Target, a flagellar brake protein from Thalassomonas (possibly a single domain of it): MNIATLSGEKGLLLLPVNAHVVLNIHLSAALNEKLKSVYIGKQPKSALLFQMPAKVKHAALLQEGHIATVRAVSMEGEGAILAFNTTILRFYSPPFAMIATTIPDKVQLKLIRNEPRFKLEMTAEVARQACKVQGWLEDISCNGCCFCCPLLPQELKSDRVTILLKESETSQQYQLVGRVKNYRNVKNYDYIGISFEDNSKEMIQQLLQSIILKGSRDF

Starting minibinder, 66 residues: MSNLYLKYYNFSEFTPEDKQELLKIIFDLLVEMDDISDEDGSGFGFTFEKFFEELEKRLLEKAKKQ

The two are predicted to dock like this:
Amino acid sequence: MNIATLSGEKGLLLLPVNAHVVLNIHLSAALNEKLKSVYIGKQPKSALLFQMPAKVKHAALLQEGHIATVRAVSMEGEGAILAFNTTILRFYSPPFAMIATTIPDKVQLKLIRNEPRFKLEMTAEVARQACKVQGWLEDISCNGCCFCCPLLPQELKSDRVTILLKESETSQQYQLVGRVKNYRNVKNYDYIGISFEDNSKEMIQQLLQSIILKGSRDF
Amino acid sequence: MSNLYLKYYNFSEFTPEDKQELLKIIFDLLVEMDDISDEDGSGFGFTFEKFFEELEKRLLEKAKKQ
């Protein structure tokens, strides 16, 4: 399971104008108004704007200051579900029937496939004790990766290894720990599958967030 | 075309038509899933275990109709 947390500014880049959303307004502790709506746009640094649907079951209870959640799905790239909390600022009457909300501080993102593998060409170093080798990652997921190099030392074909990565665009470094699960040789290259240990979970989540943001920056 | 379930679980590439179909299925789930306590702090209002269980059911149902 990997949930990425983005700043509101960056996360909203993933929400296209005219996207269908679920706007769930919390009217009270026991009562919600769940609306199918459409994202109209953003007034920069001020508000988000959504369509006011024609059918609202508890229209008389709607008021400014209600907390709401917004949920959406984006099929760009790998596909993801977006969610964020917001506060209702204003309801507008026809002819501009809209709902204005605060701009969220954070947007939560979940990939639609539970364990996607991201293909990449990221240079990496795999090490165990004093033995190390330079190579690259063929792919990565929240649970593991595939490392490739021309000639893998025997000491690195099994057991627990450390993986050092440097993300080329940000120069951010990641140190991950995992266990080698398989080895194969194909066309003069050695490949190992590595399963990550739980103590690397935070760094893996940070790396996956960076990968997701790169794939969606062209929105 | 018709085997969106297999494509989903084999991590196969989606066509634009697959994406439209999957988007509808997922959005319907986002509408229909009951809100629960946001105990994990995700902001989604449901557990992803439950969400993916329901998604699998719908993908299987669609595959059976074909």
């Amino acid at each position: 399971m990997n949930i990425a947390t983005l700043s509101g500014e960056k996360g909203l880049l993933l929400l296209p104008v005219n996207a269908h959303v679920v706007l769930n307004i919390h009217l009270s502790a026991a009562l919600n108004e769940k609306l199918k709506s459409v994202y109209i746009g953003k007034q920069p640094k001020s508000a988000l704007l959504f369509q006011m649907p024609a059918k609202v079951k508890h229209a008389a209870l709607l008021q400014e200051g209600h907390i709401a959640t917004v949920r959406a799905v984006s099929m760009e790239g790998e596909g993801a579900i977006l969610a964020f909390n917001t506060t209702i600022l204003r309801f507008y009457s026809p002819p501009f029937a809209m709902i204005a909300t605060t701009i969220p501080d954070k947007v939560q993102l979940k990939l639609i496939r539970n364990e996607p593998r991201f293909k990449l060409e990221m240079t990496a170093e795999v090490a165990r004790q004093a033995c190390k080798v330079q190579g690259w990652l063929e792919d990565i997921s929240c649970n593991g990766c595939c490392f490739c190099c021309p000639l893998l030392p025997q000491e690195l074909k099994s057991d627990r290894v450390t993986i050092l990565l440097k993300e080329s665009e940000t120069s951010q470094q990641y140190q991950l720990v995992g266990r080698v699960k398989n080895y194969r040789n194909v066309k003069n290259y050695d490949y190992i599958g590595i399963s990550f240990e739980d103590n690397s979970k935070e760094m893996i989540q940070q790396l996956l967030q960076s990968i997701i943001l790169k794939g969606s920056r062209d929105f | 075309m018709s085997n969106l379930y297999l494509k989903y679980y084999n991590f196969s590439e989606f066509t634009p038509e697959d994406k439209q179909e999957l988007l509808k299925i997922i959005f319907d789930l986002l509408v229909e899933m009951d809100d629960i306590s946001d105990e994990d702090g995700s902001g989604f209002g449901f557990t992803f275990e439950k969400f993916f269980e329901e998604l699998e059911k719908r993908l299987l149902e669609k595959a059976k109709k074909q």

The site is mostly β-strand. On the target, Val21, Val22, Val73, Ile81 and Ala83 offer nonpolar surface, with charged Lys34, Lys36, Arg71 and Lys110 among them. Target loops add Met75, Ile112 and Arg113. The binder meets this face with three helices and their connecting loops.

Structures and outcomes here are all computed, so even plausible binding effects remain predictions. Each round edits the reference, the best design so far, which is initially the starting binder.

## Round 1

The edits are Phe11Gln, Ser12Gly and Leu23Thr. Binder Phe11 rests on target Glu115, the Ser12 backbone hydrogen-bonds to target Arg113, and Leu23 touches target Val73 and Met75.

Summary for these edits: a predicted improvement, and all are carried forward. Gln11 lies against target Pro116, Gly12 keeps the backbone bond, and Thr23 retains only target Val73. Binder Phe14 gains contact with target Met75. A polar residue may suit position 11 better than a ring beside a charge, but no edit is isolated.

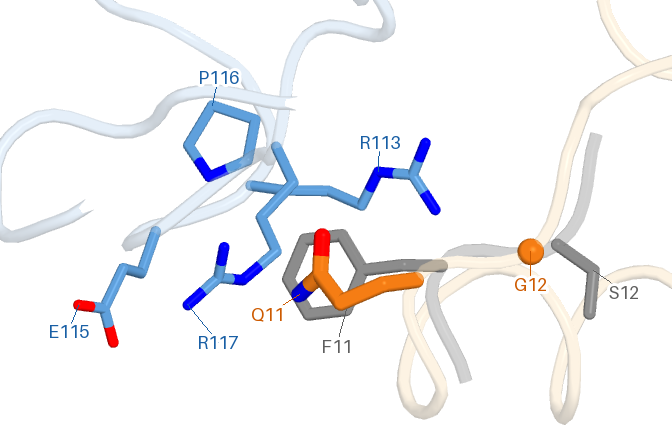
Phe11Gln and Ser12Gly near target Arg113, Glu115 and Pro116, with old side chains gray, new ones orange and target residues blue. In every panel, a dashed line is a polar contact in that particular model; only those that persist from model to model count as bonds in the text.

## Round 2

Phe14Glu and Phe52Val replace two rings. Phe14 touches target Met75 and Arg113, and Phe52 touches target Lys110 and Ile112.

This pair versus the reference, in predicted binding: advantage to the reference. Glu14 only grazes target Gly77, and Val52 hardly reaches target Ile112. The binder moves and loses its backbone bonds to target Arg113. The rings probably supply nonpolar coverage that a carboxylate and a short branch cannot.

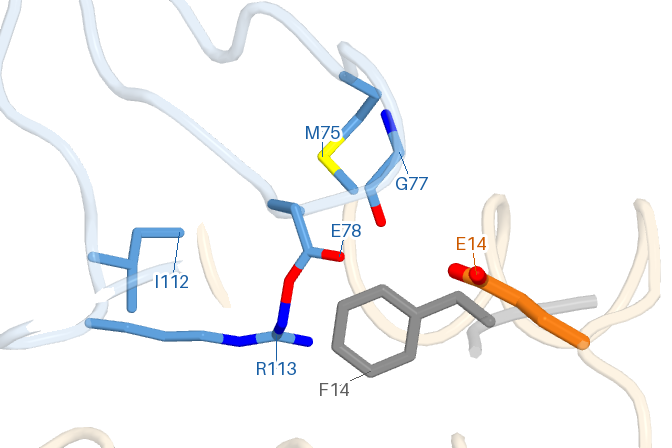
Phe14Glu with target Met75, Gly77, Ile112 and Arg113.

## Round 3

Gly12Ser comes with Thr23Lys. The Gly12 backbone bonds to target Arg113, and Thr23 sits against target Val73.

By prediction, the pair is likely a wash, so the reference stands. Ser12 makes the same bond, which needs no side chain. Lys23 trades target Val73 for Met75, perhaps an even exchange of nonpolar contact.

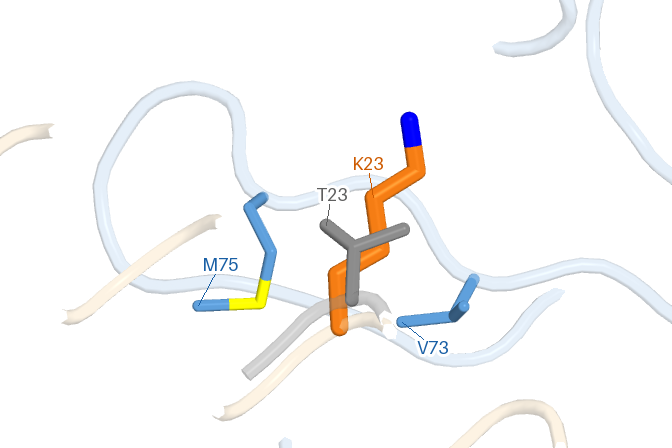
Thr23Lys with target Val73 and Met75.

## Round 4

The edits are Gly43Leu and Phe48Asp. Gly43, in the loop before helix 3, only brushes target Ala83. Phe48, in that helix, touches target Ile3, Ile81 and Lys110.

With these edits, the binder is predicted to bind more strongly, and both enter the reference. Leu43 spreads over target Ala83, Phe84, Asn85 and Gln108, while its backbone bonds to target Arg71 and Gln108. Asp48 touches target Met1 and forms a salt bridge with target Lys110. Leucine plausibly covers strand surface that glycine leaves bare, although the salt bridge could also contribute.

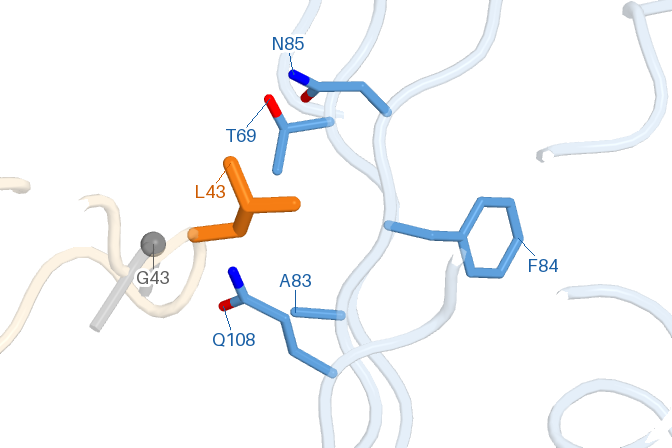
Gly43Leu with target Ala83, Phe84, Asn85 and Gln108, the old binder laid onto the new pose.

## Round 5

Phe44Asp is paired with Asp48Phe. Phe44 lies among target Ile3, Ile81, Leu82, Ala83, Gln108, Leu109 and Lys110, its backbone bonded to target Arg71. Asp48 pairs with target Lys110.

Judged against the reference, the variant's predicted hold is far looser, and it is dropped. The binder repositions, Asp44 finds no lasting partner, and Phe48 touches only target Lys110. Since earlier references carry Phe48, suspicion falls on position 44, where a small charged group is poorly matched to a largely nonpolar patch.

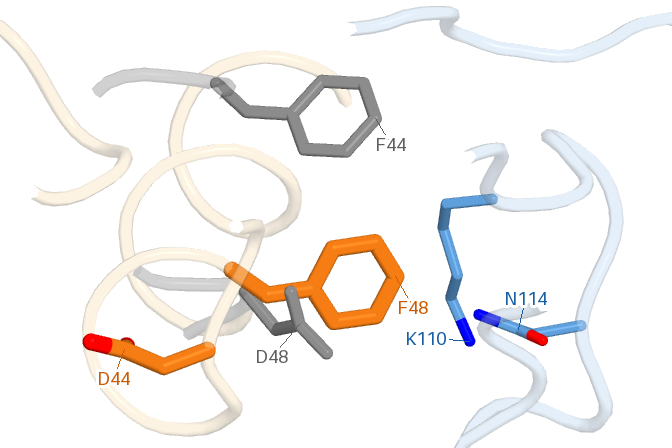
Phe44Asp and Asp48Phe with target Lys110 and Asn114, the old binder laid onto the new pose.

## Round 6

Leu43His and Gly45Glu flank binder Phe44. Leu43 covers target Ala83 to Asn85 and Gln108, while Gly45 makes glancing contact with target Arg71.

Summary for these edits: a large predicted setback, leaving the reference unchanged. The binder settles differently, with His43 just reaching target Asn85 and Glu45 skimming target Arg71 and Gln108. Polar histidine may fit the strands poorly, or losing glycine's flexibility may distort the loop.

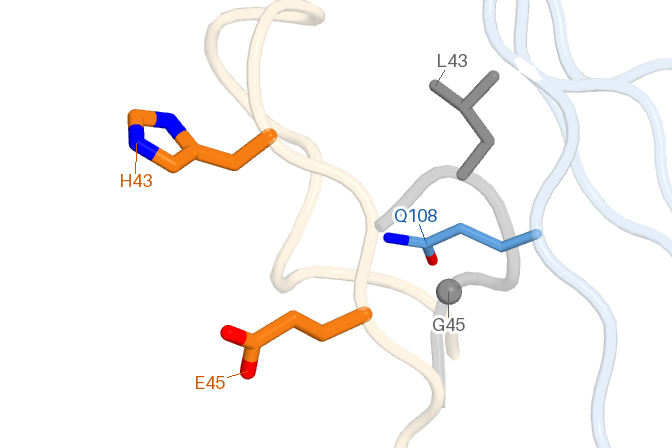
Leu43His and Gly45Glu with target Gln108, the old binder laid onto the new pose.

## Round 7

The edits are Tyr5Val, Tyr9Trp, Asn10Asp and Lys19Val. The first three positions, in helix 1, have no consistent target partner. Lys19 rests on target Met75.

This set versus the reference, in predicted binding: a tie, so nothing is kept. The edited helix 1 positions remain unengaged, and Val19 still touches target Met75. That contact seems to need hydrocarbon more than charge.

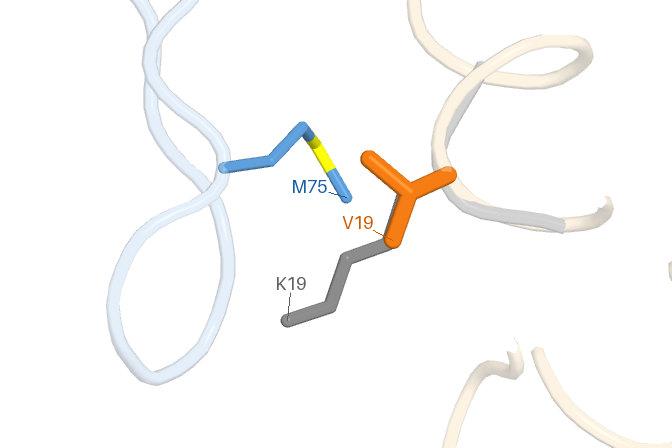
Lys19Val with target Met75.

## Round 8

This round combines Ile26Leu, Phe27Asp, Phe51Gln and Phe52Val. On the target, binder Ile26 touches Val73, Ile81 and Ile112, and binder Phe27 covers His20 to Val22 and Lys36. Binder Phe51 meets target Ile81, and Phe52 meets target Met1 and Ile112.

The set is likely a large setback in predicted binding and is discarded. No reliable placement emerges, so there are no new contacts to read. Removing three rings probably strips nonpolar surface from the interface and perhaps the binder's own core.

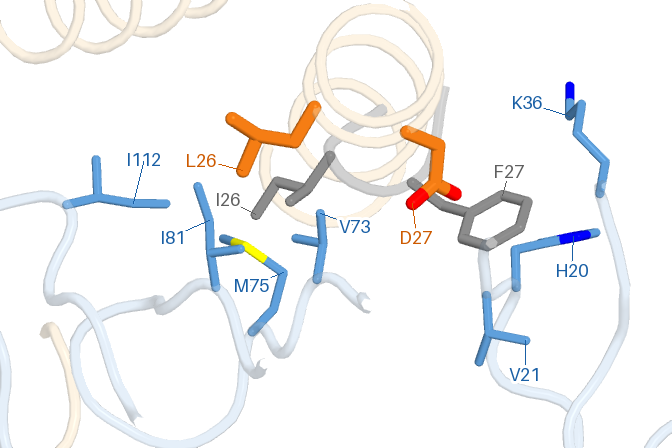
Phe27Asp and Ile26Leu with target His20, Val21, Lys36, Val73, Ile81 and Ile112.

## Round 9

The edits are Leu30Glu, Asp35Ala, Phe44Pro and Phe46Met. Leu30 and Phe46 both touch target Ile81, and Phe44 covers the patch around it. Asp35 forms salt bridges with target Lys34 and Arg71.

Edited this way, the binder is expected to bind far less strongly, and the reference stays. In an altered pose, Glu30 pairs with target Arg71 and the Met46 backbone bonds to it. Ala35 disengages, and Pro44 merely grazes target His26. The new salt bridge apparently cannot make up for lost packing, and proline may also bend the loop away.

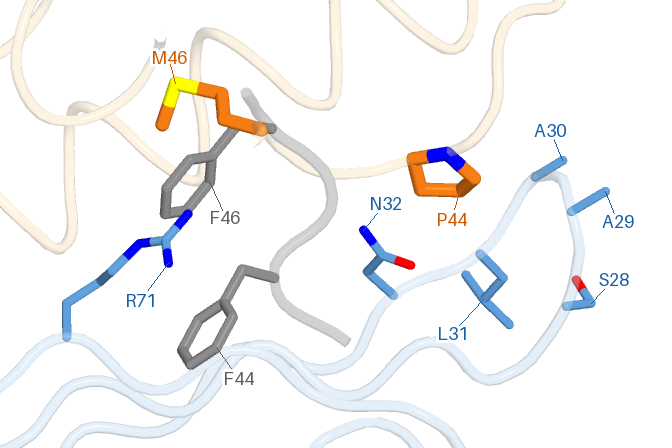
Phe44Pro and Phe46Met with target Ser28 to Asn32 and Arg71, the old binder laid onto the new pose.

## Round 10

Thr23Glu, Leu43Gly and Leu60Glu come together. Thr23 touches target Val73, Leu43 covers target Ala83 to Asn85 and Gln108, and Leu60 has no regular target contact.

Judged against the reference, the variant's modelled hold is looser, so it is set aside. Glu23 meets target Met75, and Glu60 remains unengaged. Gly43 retains only a backbone bond to target Arg71, and binder Gly41 loses its bond to target Gln108. The missing leucine is a plausible cause, though either glutamate could share responsibility.

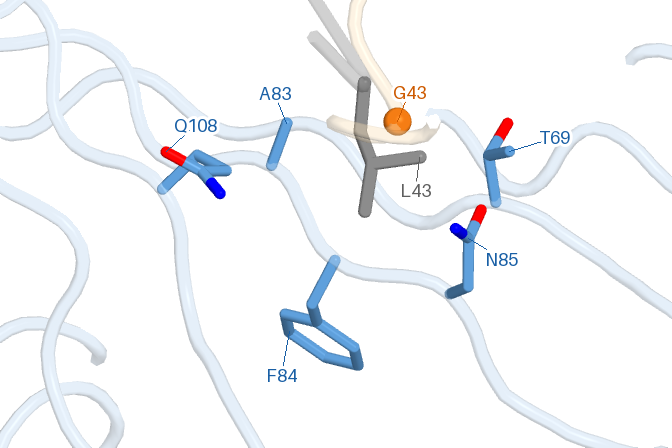
Leu43Gly with target Ala83, Phe84, Asn85 and Gln108.

## Round 11

The edits are Gln11Asn and Gly41Gln. Gln11 skims target Arg113 to Pro116, and the Gly41 backbone bonds to target Gln108.

Summary for this pair: a neutral change in predicted binding, with neither edit kept. Asn11 stays in light contact, and Gln41 preserves the backbone bond. Neither side chain appears to carry much of the interface.

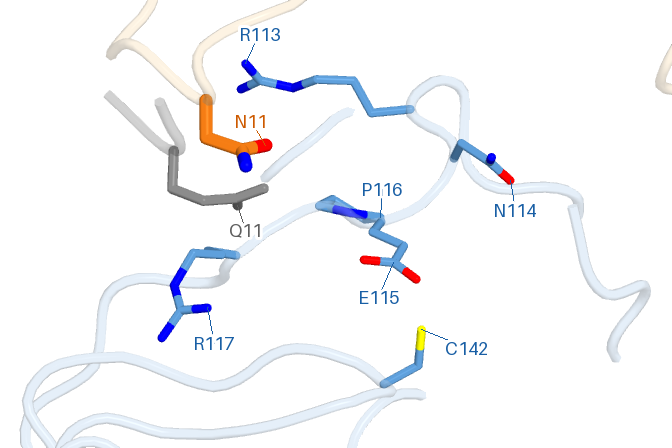
Gln11Asn with target Arg113 to Arg117.

## Round 12

The edits are Tyr8Phe, Phe27Tyr, Asp35Gln and Asp48Phe. Tyr8 touches target Ile112 and Arg113 and hydrogen-bonds to that isoleucine's backbone. Phe27 covers target His20 to Val22 and Lys36. Asp35 pairs with target Lys34 and Arg71, and Asp48 with target Lys110.

This set versus the reference, in predicted binding: advantage to the variant, which becomes the reference. Tyr27 keeps its packing and adds a hydrogen bond to the target Val21 backbone. Phe48 regains target Ile3 and Ile81, Phe8 keeps its packing without the hydrogen bond, and Gln35 disengages. The gains may come from either position 27 or 48, and the lost salt bridges appear dispensable here.

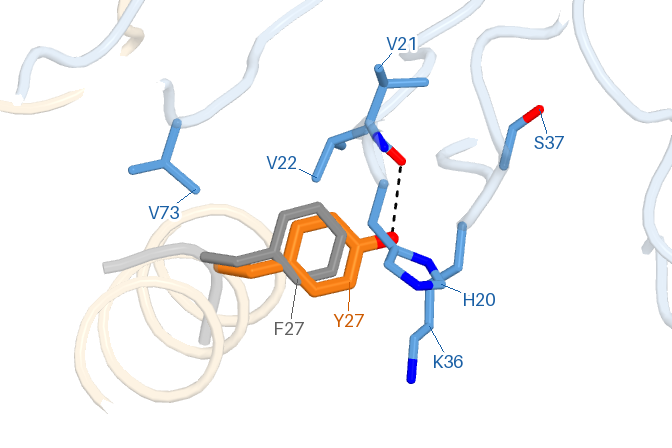
Phe27Tyr with target His20, Val21, Val22 and Lys36.

## Round 13

Leu22Phe, Ile26Leu and Leu43Phe all keep nonpolar character. Leu22 touches target Met75, Ile26 touches target Val73 and Ile112, and Leu43 covers target Ala83 to Asn85 and Gln108.

By prediction, the set is likely a setback, and the reference holds. Phe22 moves to target Arg113, and Leu26 loses target Ile112. Phe43 keeps leucine's packing and reaches target Lys106, but loses the backbone bond to target Arg71. Shape seems to matter as well as hydrophobicity.

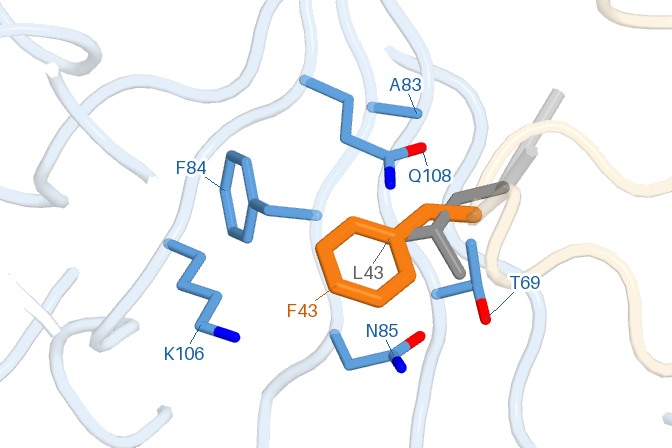
Leu43Phe with target Ala83, Phe84, Asn85, Lys106 and Gln108.

## Round 14

Phe8Tyr accompanies Leu43Gly. Phe8 lies against target Ile112 and Arg113, and Leu43 against target Ala83 to Asn85 and Gln108.

With these edits, the binder is predicted to bind far less strongly, and neither is kept. Tyr8 recovers its bond to the target Ile112 backbone. Gly43 scarcely contacts the target, while binder Gly41 loses target Gln108 and binder Phe46 loses target Ile81. The losses cluster in this loop, suggesting that leucine helps seat its neighbors.

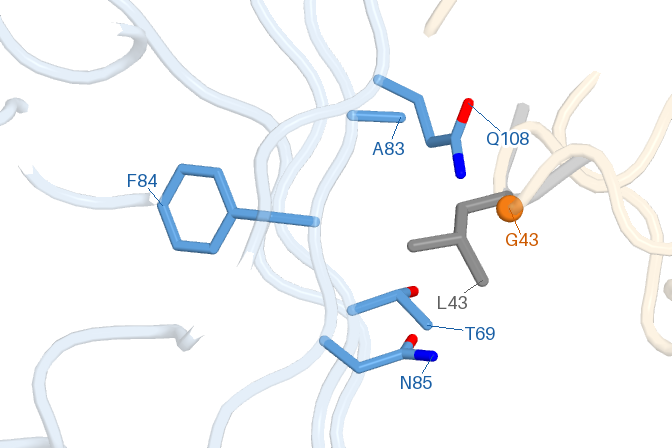
Leu43Gly with target Thr69, Ala83 to Asn85 and Gln108.

## Round 15

The edits are Leu30Met, Leu43Ala and Phe52Ile. Leu30 touches target Arg71 and Ala72, Leu43 covers target Ala83 to Asn85 and Gln108, and Phe52 meets target Lys110 and Ile112.

Judged against the reference, the variant's computed hold is far looser, so it is dropped. Met30 adds target Val73, but Ile52 loses target Lys110. Ala43 loses target Asn85 and the bond to target Arg71, and binder Gly41 again releases target Gln108. The smaller side chains probably leave surface uncovered.

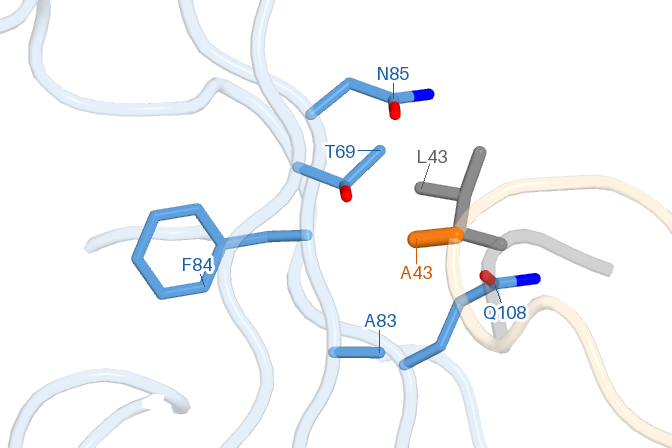
Leu43Ala with target Ala83, Phe84, Asn85 and Gln108.

## Round 16

This round combines Leu30Ala, Leu43Val, Phe44Tyr and Phe52Tyr. Leu30 touches target Arg71 and Ala72, Leu43 and Phe44 together span target Ile81 to Asn85 and Gln108 to Lys110, and Phe52 meets target Lys110 and Ile112.

Summary for these edits: a large predicted setback, and the reference remains. The variant cannot be placed with confidence, so contacts offer no explanation. Shortened side chains or hydroxyls in nonpolar surroundings could be responsible.

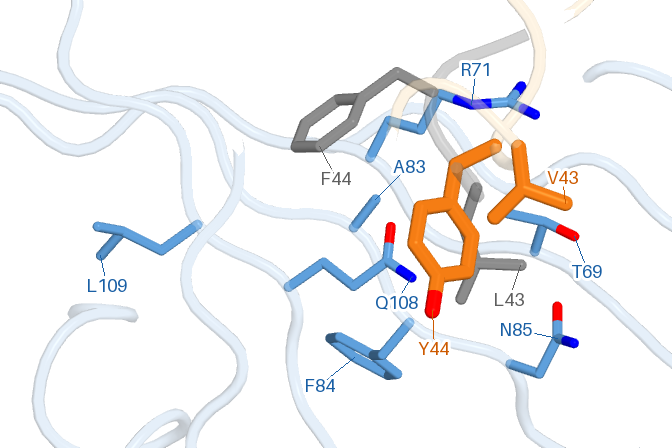
Phe44Tyr and Leu43Val with target Arg71, Ala83 to Asn85, Gln108 and Leu109, the variant laid onto the earlier design's pose.

## The resulting design

The best design is the round 12 variant: MSNLYLKFYNQGEFTPEDKQELTKIIYDLLVEMDQISDEDGSLFGFTFEKFFEELEKRLLEKAKKQ

It carries Tyr8Phe, Phe11Gln, Ser12Gly, Leu23Thr, Phe27Tyr, Asp35Gln and Gly43Leu. It is predicted to bind far better than the start, with a confidently modelled interface.

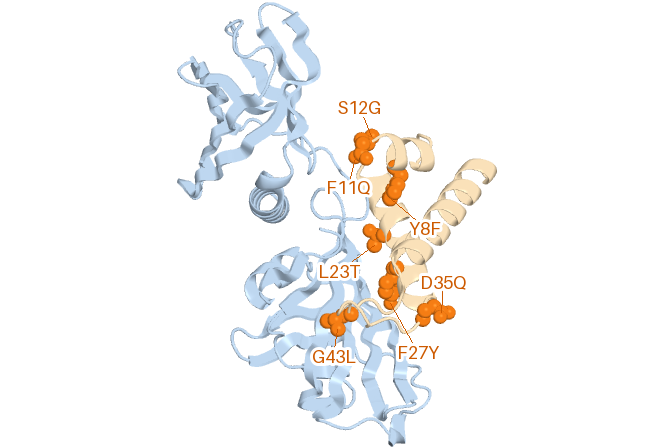
The final complex, with the target pale blue, the binder pale orange and side chains that differ from the start as orange spheres.

The predictions favor broad nonpolar coverage of the target's strands, secured by backbone hydrogen bonds, although grouped edits make each preference an inference. The best-supported anchors are binder Leu43, over target Ala83 to Asn85, and binder Phe44, between target Ile81 and Lys110. Every variant replacing either fares worse.

In binder helix 2, the predictions favor Ile26 against target Val73 and Ile112, Leu30 against target Arg71 and Ala72, and a ring at 27, possibly best as tyrosine bonded to target Val21. They also favor phenylalanines at binder 14, beside target Met75, and at 46, 48, 51 and 52, around target Ile81 to Ile112. Binder positions 11, 12, 19, 23 and 41 tolerate some variation.

The edits to avoid are those that shrink, enlarge or charge the two anchors, or strip away several rings at once. Despite the site's positive charges, the predictions favor well-fitted packing over added salt bridges.